# Nanobody substitutions against a Sulfurimonas DUF4912 protein

The target is a DUF4912 domain-containing protein from an unclassified Sulfurimonas, possibly one domain of it.

Target sequence: MNLRNKLVLMAVNPNSSFIYWEITDKTVEEFGVDPKNIELLFKLFDEKHHEILEFDSNFALGDYYINHENNHKAIYVKLFLKVGGRLQYILSSNIIKTLDKTIKSSKHSNLIDDGISENLIYTSTLLGGR

Starting nanobody, numbered sequentially like the target: QVQLQESGGGLVQAGGSLRLSCAASGTDVGDGVFGWYRQAPGKEREFVAAIFPGGRTNYADSVKGRFTISRDNAKNTVYLQMNSLKPEDTAVYYCAVVTFRGLRGEPEMYWGQGTQVTVSS

Every structure and binding effect described here is computed rather than measured.

## Round 1: D31H, G54F, V98D, R104L

The binder's Asp31 forms salt bridges with target Arg4 and Lys6, and its Val98 rests against target Val8 and Asn94. Gly54 and Arg104 make little or no contact.

By the model, the variant is far less likely to bind, so the starting design remains the incumbent. No reliable pose emerges. Losing the salt bridges and placing a charge beside target Val8 are both plausible causes.

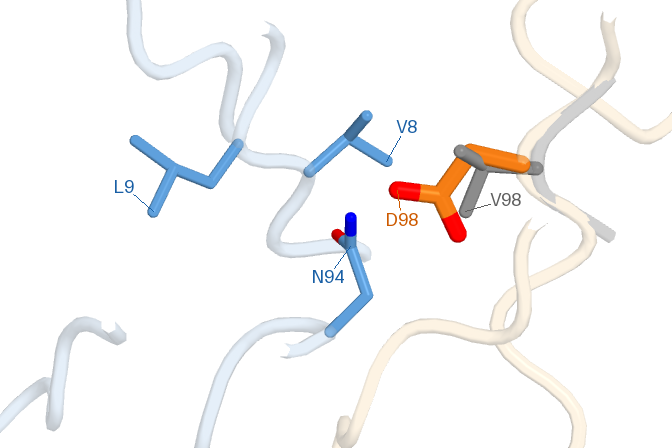
V98D, overlaid on the earlier pose, near target Val8, Leu9 and Asn94, with the old side chain gray, the new one orange and target residues blue. Only one of the repeated predictions is pictured each time, with dashes for its possible hydrogen bonds; the discussion ignores those that don't recur across predictions.

## Round 2: F52M, E106R

Phe52, in the binder's CDR2, lies against target Phe18 and Tyr20. Glu106, in CDR3, has no consistent partner.

The model rates this pair more likely to bind, and both substitutions are kept. In an altered pose, Met52 retains the aromatic neighbors, while Arg106 forms a salt bridge with target Glu118 and meets Tyr122. Reversing the charge near that glutamate may help.

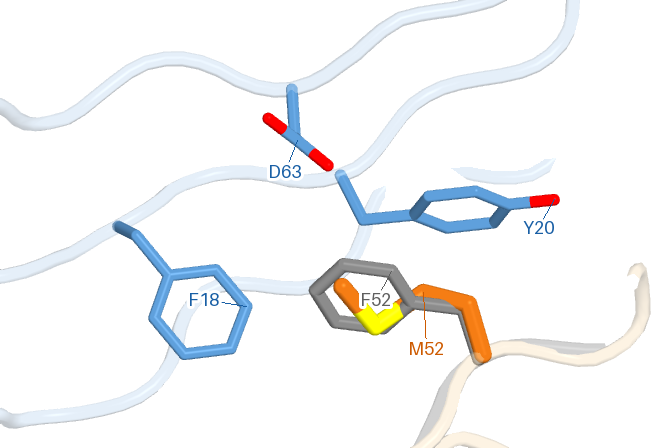
F52M near target Phe18, Tyr20 and Asp63, with the old binder overlaid on the new pose.

## Round 3: G35I, P107L

The binder's Gly35 grazes target Met10, and Pro107 sits against target Ser93 and Asn94.

Binding becomes far less likely in the model, and neither substitution is kept. Ile35 reaches Met10 and Leu107 retains Asn94, but binder Val33, Tyr37 and Phe47 lose hydrophobic contacts. Bulk at 35 may push the binder off the target's strands.

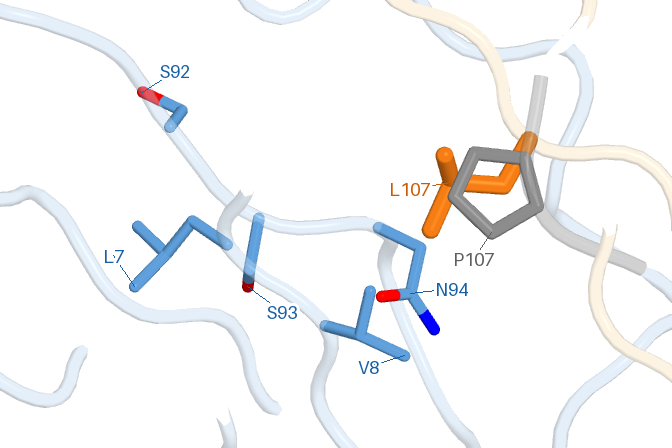
P107L near target Val8, Ser93 and Asn94.

## Round 4: G102E, P107F

Gly102 in the binder's CDR3 has no regular contact, and Pro107 again starts beside target Ser93 and Asn94.

This variant is predicted to be more likely to bind and becomes the incumbent. Glu102 forms a salt bridge with target Arg4. Phe107 covers target Lys6, Val8 and Asn94, as binder Phe100 leaves Lys6 and Val8 for Arg4. Either the charge pairing or the broad ring could explain the gain.

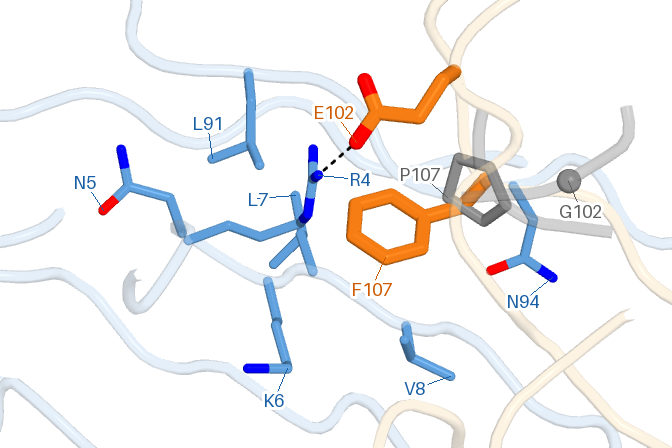
P107F and G102E near target Arg4, Lys6, Val8 and Asn94.

## Round 5: G35Y, P53T

The binder's Gly35 only brushes target Met10, while Pro53 fits against target Lys6 and Tyr20.

The incumbent stays, since the model finds the variant far less likely to bind and cannot place it reliably. Tyrosine may crowd position 35, and threonine gives up proline's backbone restraint.

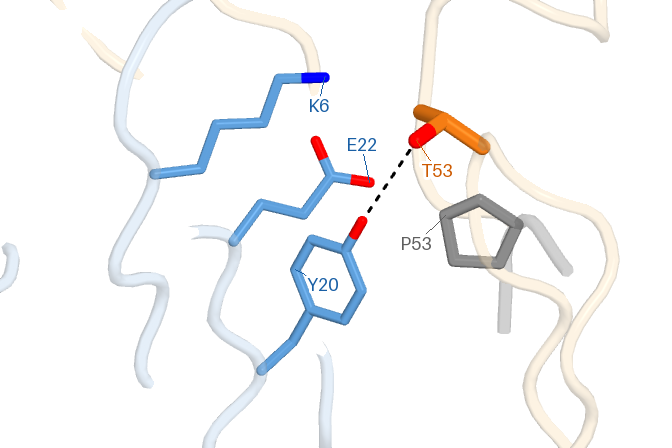
P53T near target Lys6, Tyr20 and Glu22.

## Round 6: R104L, Y110F

The binder's Arg104 skims target Glu118, and Tyr110 leans on target His108 and Ser109.

The predicted likelihood of binding is about the same, and the incumbent stands. Neither new side chain holds a contact, suggesting that the old interactions contribute little.

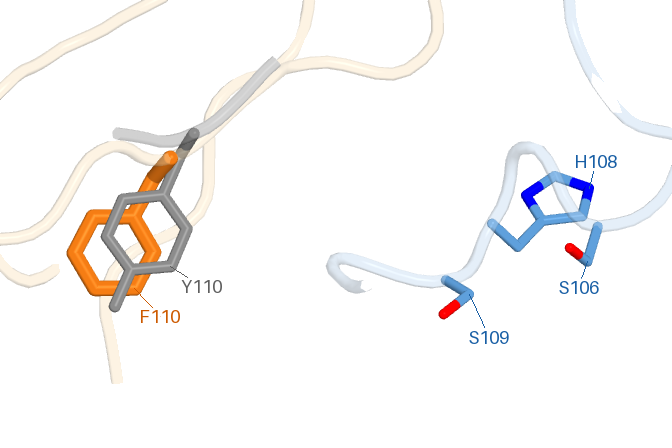
Y110F near target Ser106, His108 and Ser109.

## Round 7: R106L, F107N

In the incumbent, Arg106 lies against target Tyr122, and Phe107 spans target Lys6, Val8 and Asn94.

By the model, these substitutions leave the binder far less likely to bind, and both are dropped. Leu106 finds target Ile95 and Ile121, but Asn107 keeps only Asn94. Binder Phe100 returns to Lys6 and Val8, apparently without making up for the missing ring.

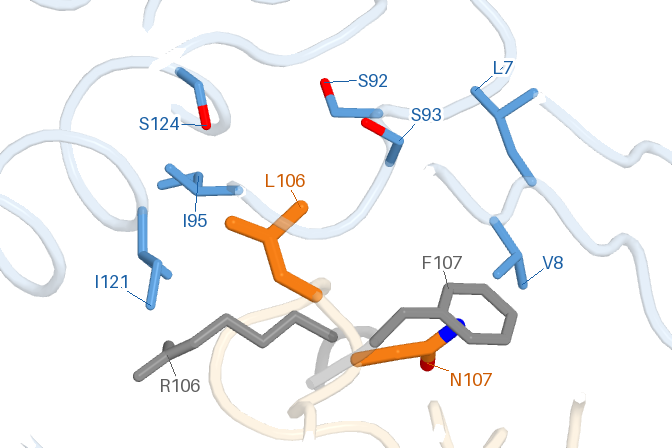
F107N and R106L near target Val8, Ile95 and Ile121.

## Round 8: F107L, E108Y

The binder's Phe107 covers target Lys6, Val8 and Asn94, while Glu108 sits near the like-charged target Glu118.

The model judges binding far less likely, so the incumbent holds. Tyr108 removes the charge conflict and meets target Ile112, but Leu107 reaches only target Leu7. Hydrophobicity alone may not replace a flat ring here.

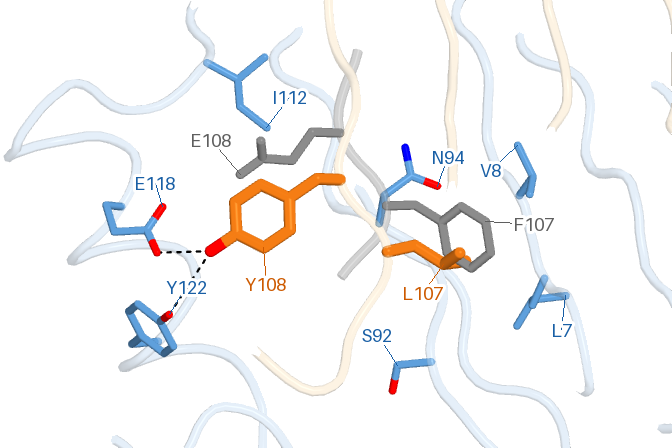
F107L and E108Y near target Leu7, Val8, Ile112 and Glu118.

## Round 9: V98I, F107G

The binder's Val98 and Phe107 both contact target Val8 and Asn94, with Phe107 also reaching Lys6.

The pair is rejected as far less likely to bind in the model, with no dependable pose. Glycine presumably leaves this patch uncovered, and isoleucine's own effect cannot be separated.

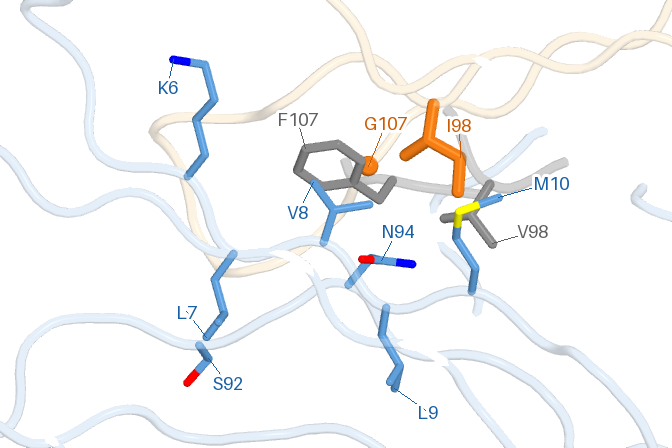
F107G and V98I near target Lys6, Val8 and Asn94.

## Round 10: P53L, V98Y, F100N, G105S

The binder's Pro53 meets target Lys6 and Tyr20, Val98 meets Val8 and Asn94, and Phe100 meets Arg4. Gly105 has no stable partner.

Predicted binding is far less likely, leaving the incumbent in place. The model settles on no clear arrangement. Tyrosine may overfill the space at 98, though other contact residues change too.

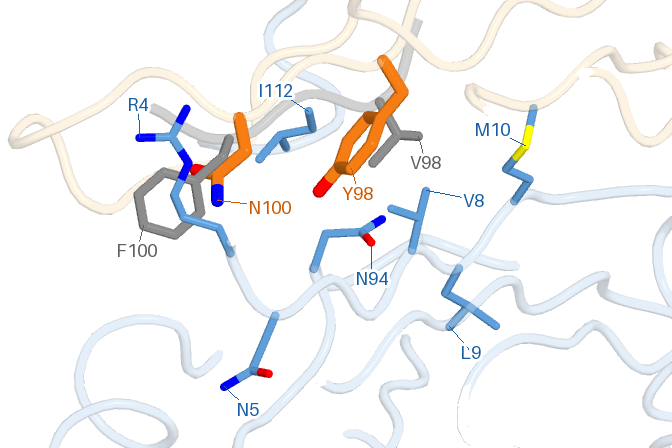
V98Y and F100N near target Arg4, Val8 and Asn94.

## Round 11: G35S, F100R, G105Q, Y110W

The binder's Phe100 rests on target Arg4, and Tyr110 on target His108 and Ser109. Gly35 grazes target Met10, and Gly105 is unengaged.

The model makes this combination far less likely to bind, and it is discarded. Ser35 and Gln105 find no partner, and Trp110 keeps Ser109. Arg100 only skims Arg4, and binder Glu102 loses its salt bridge there, perhaps because the added positive charge repels that target arginine.

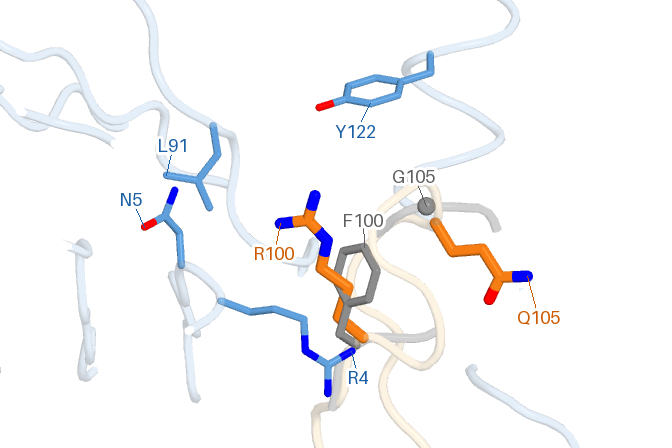
F100R and G105Q near target Arg4, Asn5, Leu91 and Tyr122.

## Round 12: M52L, R56K, N58L, R106K

The binder's Met52 contacts target Phe18 and Tyr20, Arg56 pairs with target Asp63, Asn58 hydrogen-bonds to target Tyr65, and Arg106 meets target Tyr122.

The variant is about as likely to bind, by the model, and the incumbent is retained. Leu52 keeps both aromatic contacts and Lys56 keeps the salt bridge. Leu58 trades Tyr65 for Phe18, while Lys106 makes only glancing contact. Largely conserved chemistry probably explains the tolerance.

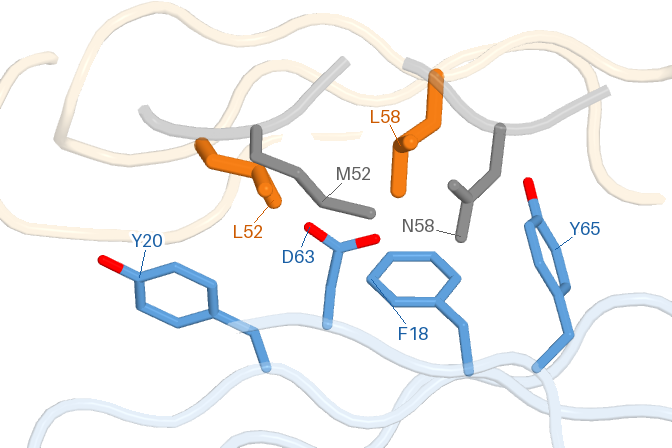
M52L and N58L near target Phe18, Tyr20, Asp63 and Tyr65.

## Round 13: D31P, G54T

The binder's Asp31 now only brushes target Lys6, and Gly54 brushes target Tyr20.

Binding is less likely according to the model, so neither substitution is carried forward. Pro31 stays marginal and Thr54 gains target Leu61. These contacts do not explain the decline.

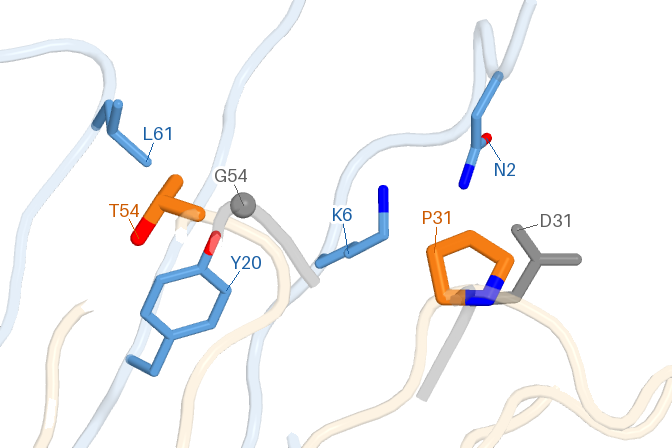
G54T and D31P near target Asn2, Lys6, Tyr20 and Leu61.

## Round 14: D31G, P53I, R56K, Y110E

The binder's Asp31 grazes target Lys6, Pro53 contacts Lys6 and Tyr20, Arg56 pairs with Asp63, and Tyr110 meets His108 and Ser109.

The incumbent survives, as the model rates the variant less likely to bind. Ile53 and Lys56 preserve their contacts, while Gly31 and Glu110 hold none. Loosening CDR1 and CDR2 may be costly, but no substitution is isolated.

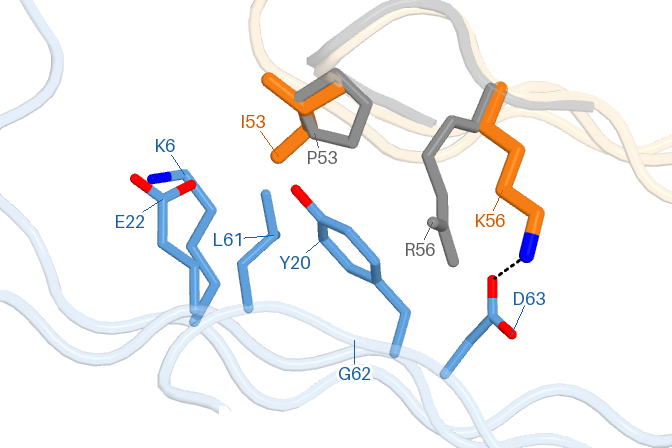
P53I and R56K near target Lys6, Tyr20 and Asp63.

## Round 15: V33Q, F107D

Val33, in the binder's CDR1, nestles among target Val8, Met10 and Tyr20. Phe107 covers target Lys6, Val8 and Asn94.

The model finds the result far less likely to bind and gives no trustworthy pose, so the incumbent remains. Both substitutions bring polar groups to a largely hydrophobic surface, where shedding water is probably expensive.

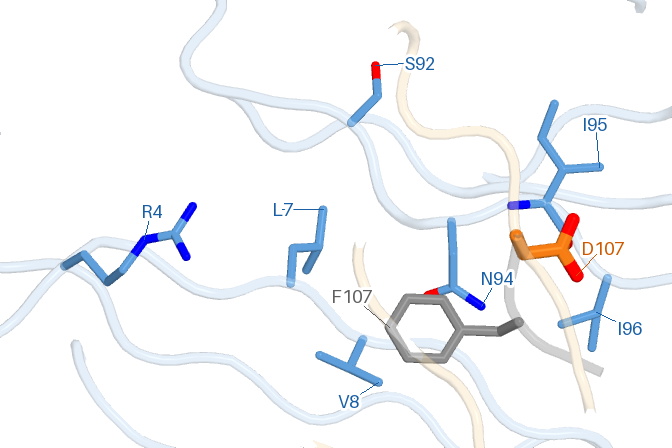
F107D near target Arg4, Val8 and Asn94.

## Round 16: G32N, A50G, G54R, M109T

The binder's Gly32 has no lasting contact, Ala50 touches target Phe18, and Gly54 grazes target Tyr20. Met109 lightly contacts target Met10, Asn94, Ser109 and Asn110.

By the model, this variant is more likely to bind, and all four substitutions are kept. Arg54 forms a salt bridge with target Glu22 and lies along Leu61, while Thr109 hydrogen-bonds to Asn94. Asn32 stays unengaged and Gly50 only skims Met10. The new polar pairings are plausible sources of the gain.

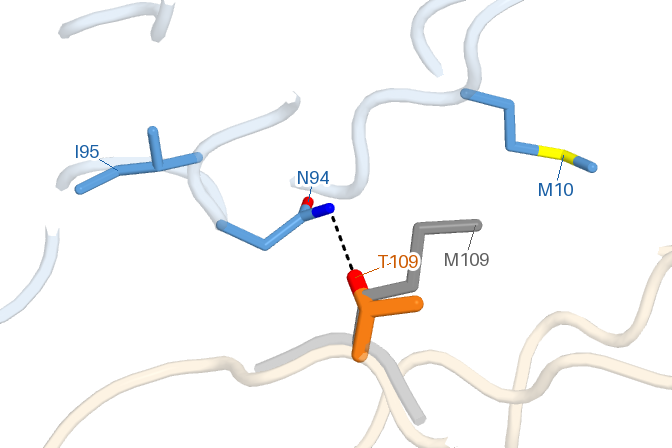
M109T near target Met10, Asn94 and Ile95.

## The resulting design

The round 16 design is the best overall, carrying G32N, A50G, F52M, G54R, G102E, E106R, P107F and M109T. The model places it confidently and rates it far more likely to bind than the start.

Final sequence: QVQLQESGGGLVQAGGSLRLSCAASGTDVGDNVFGWYRQAPGKEREFVAGIMPRGRTNYADSVKGRFTISRDNAKNTVYLQMNSLKPEDTAVYYCAVVTFRELRGRFETYWGQGTQVTVSS

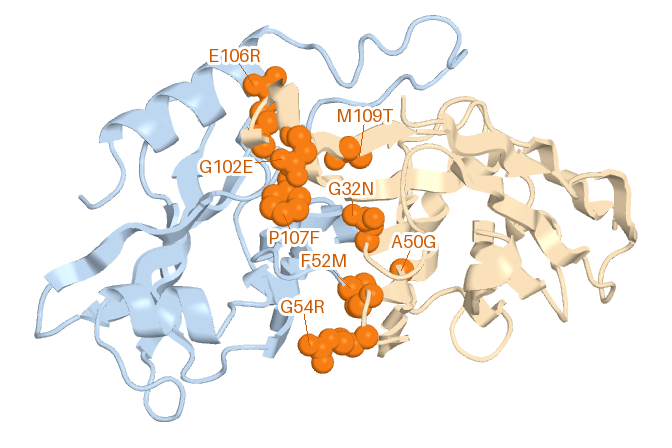
The final complex, with the target pale blue, the binder pale orange and side chains that differ from the start as orange spheres.

## What this target wants

The predictions favor nonpolar cover for target Val8, Met10, Val12, Phe18 and Tyr20. The binder supplies it through Val33, Phe47, Pro53, Val98, methionine or leucine at 52, and phenylalanine at 107.

Around that core, they favor complementary charges: binder Arg54 for target Glu22, arginine or lysine at 56 for Asp63, and Glu102 beside Phe100 for Arg4. Binder Thr109 suits target Asn94, and Arg106 lies against target Glu118 and Ile121. In the framework, Tyr37 hydrogen-bonds to the backbone of target Ala11, and Arg45 pairs with target Asp100. Binder positions 104 and 110 appear more tolerant.

Since substitutions always came in groups, the cautions are inferences. The predictions disfavor enlarging binder Gly35, replacing Pro53 or Val98, adding positive charge at 100, and putting small, aliphatic or polar residues in place of Phe107.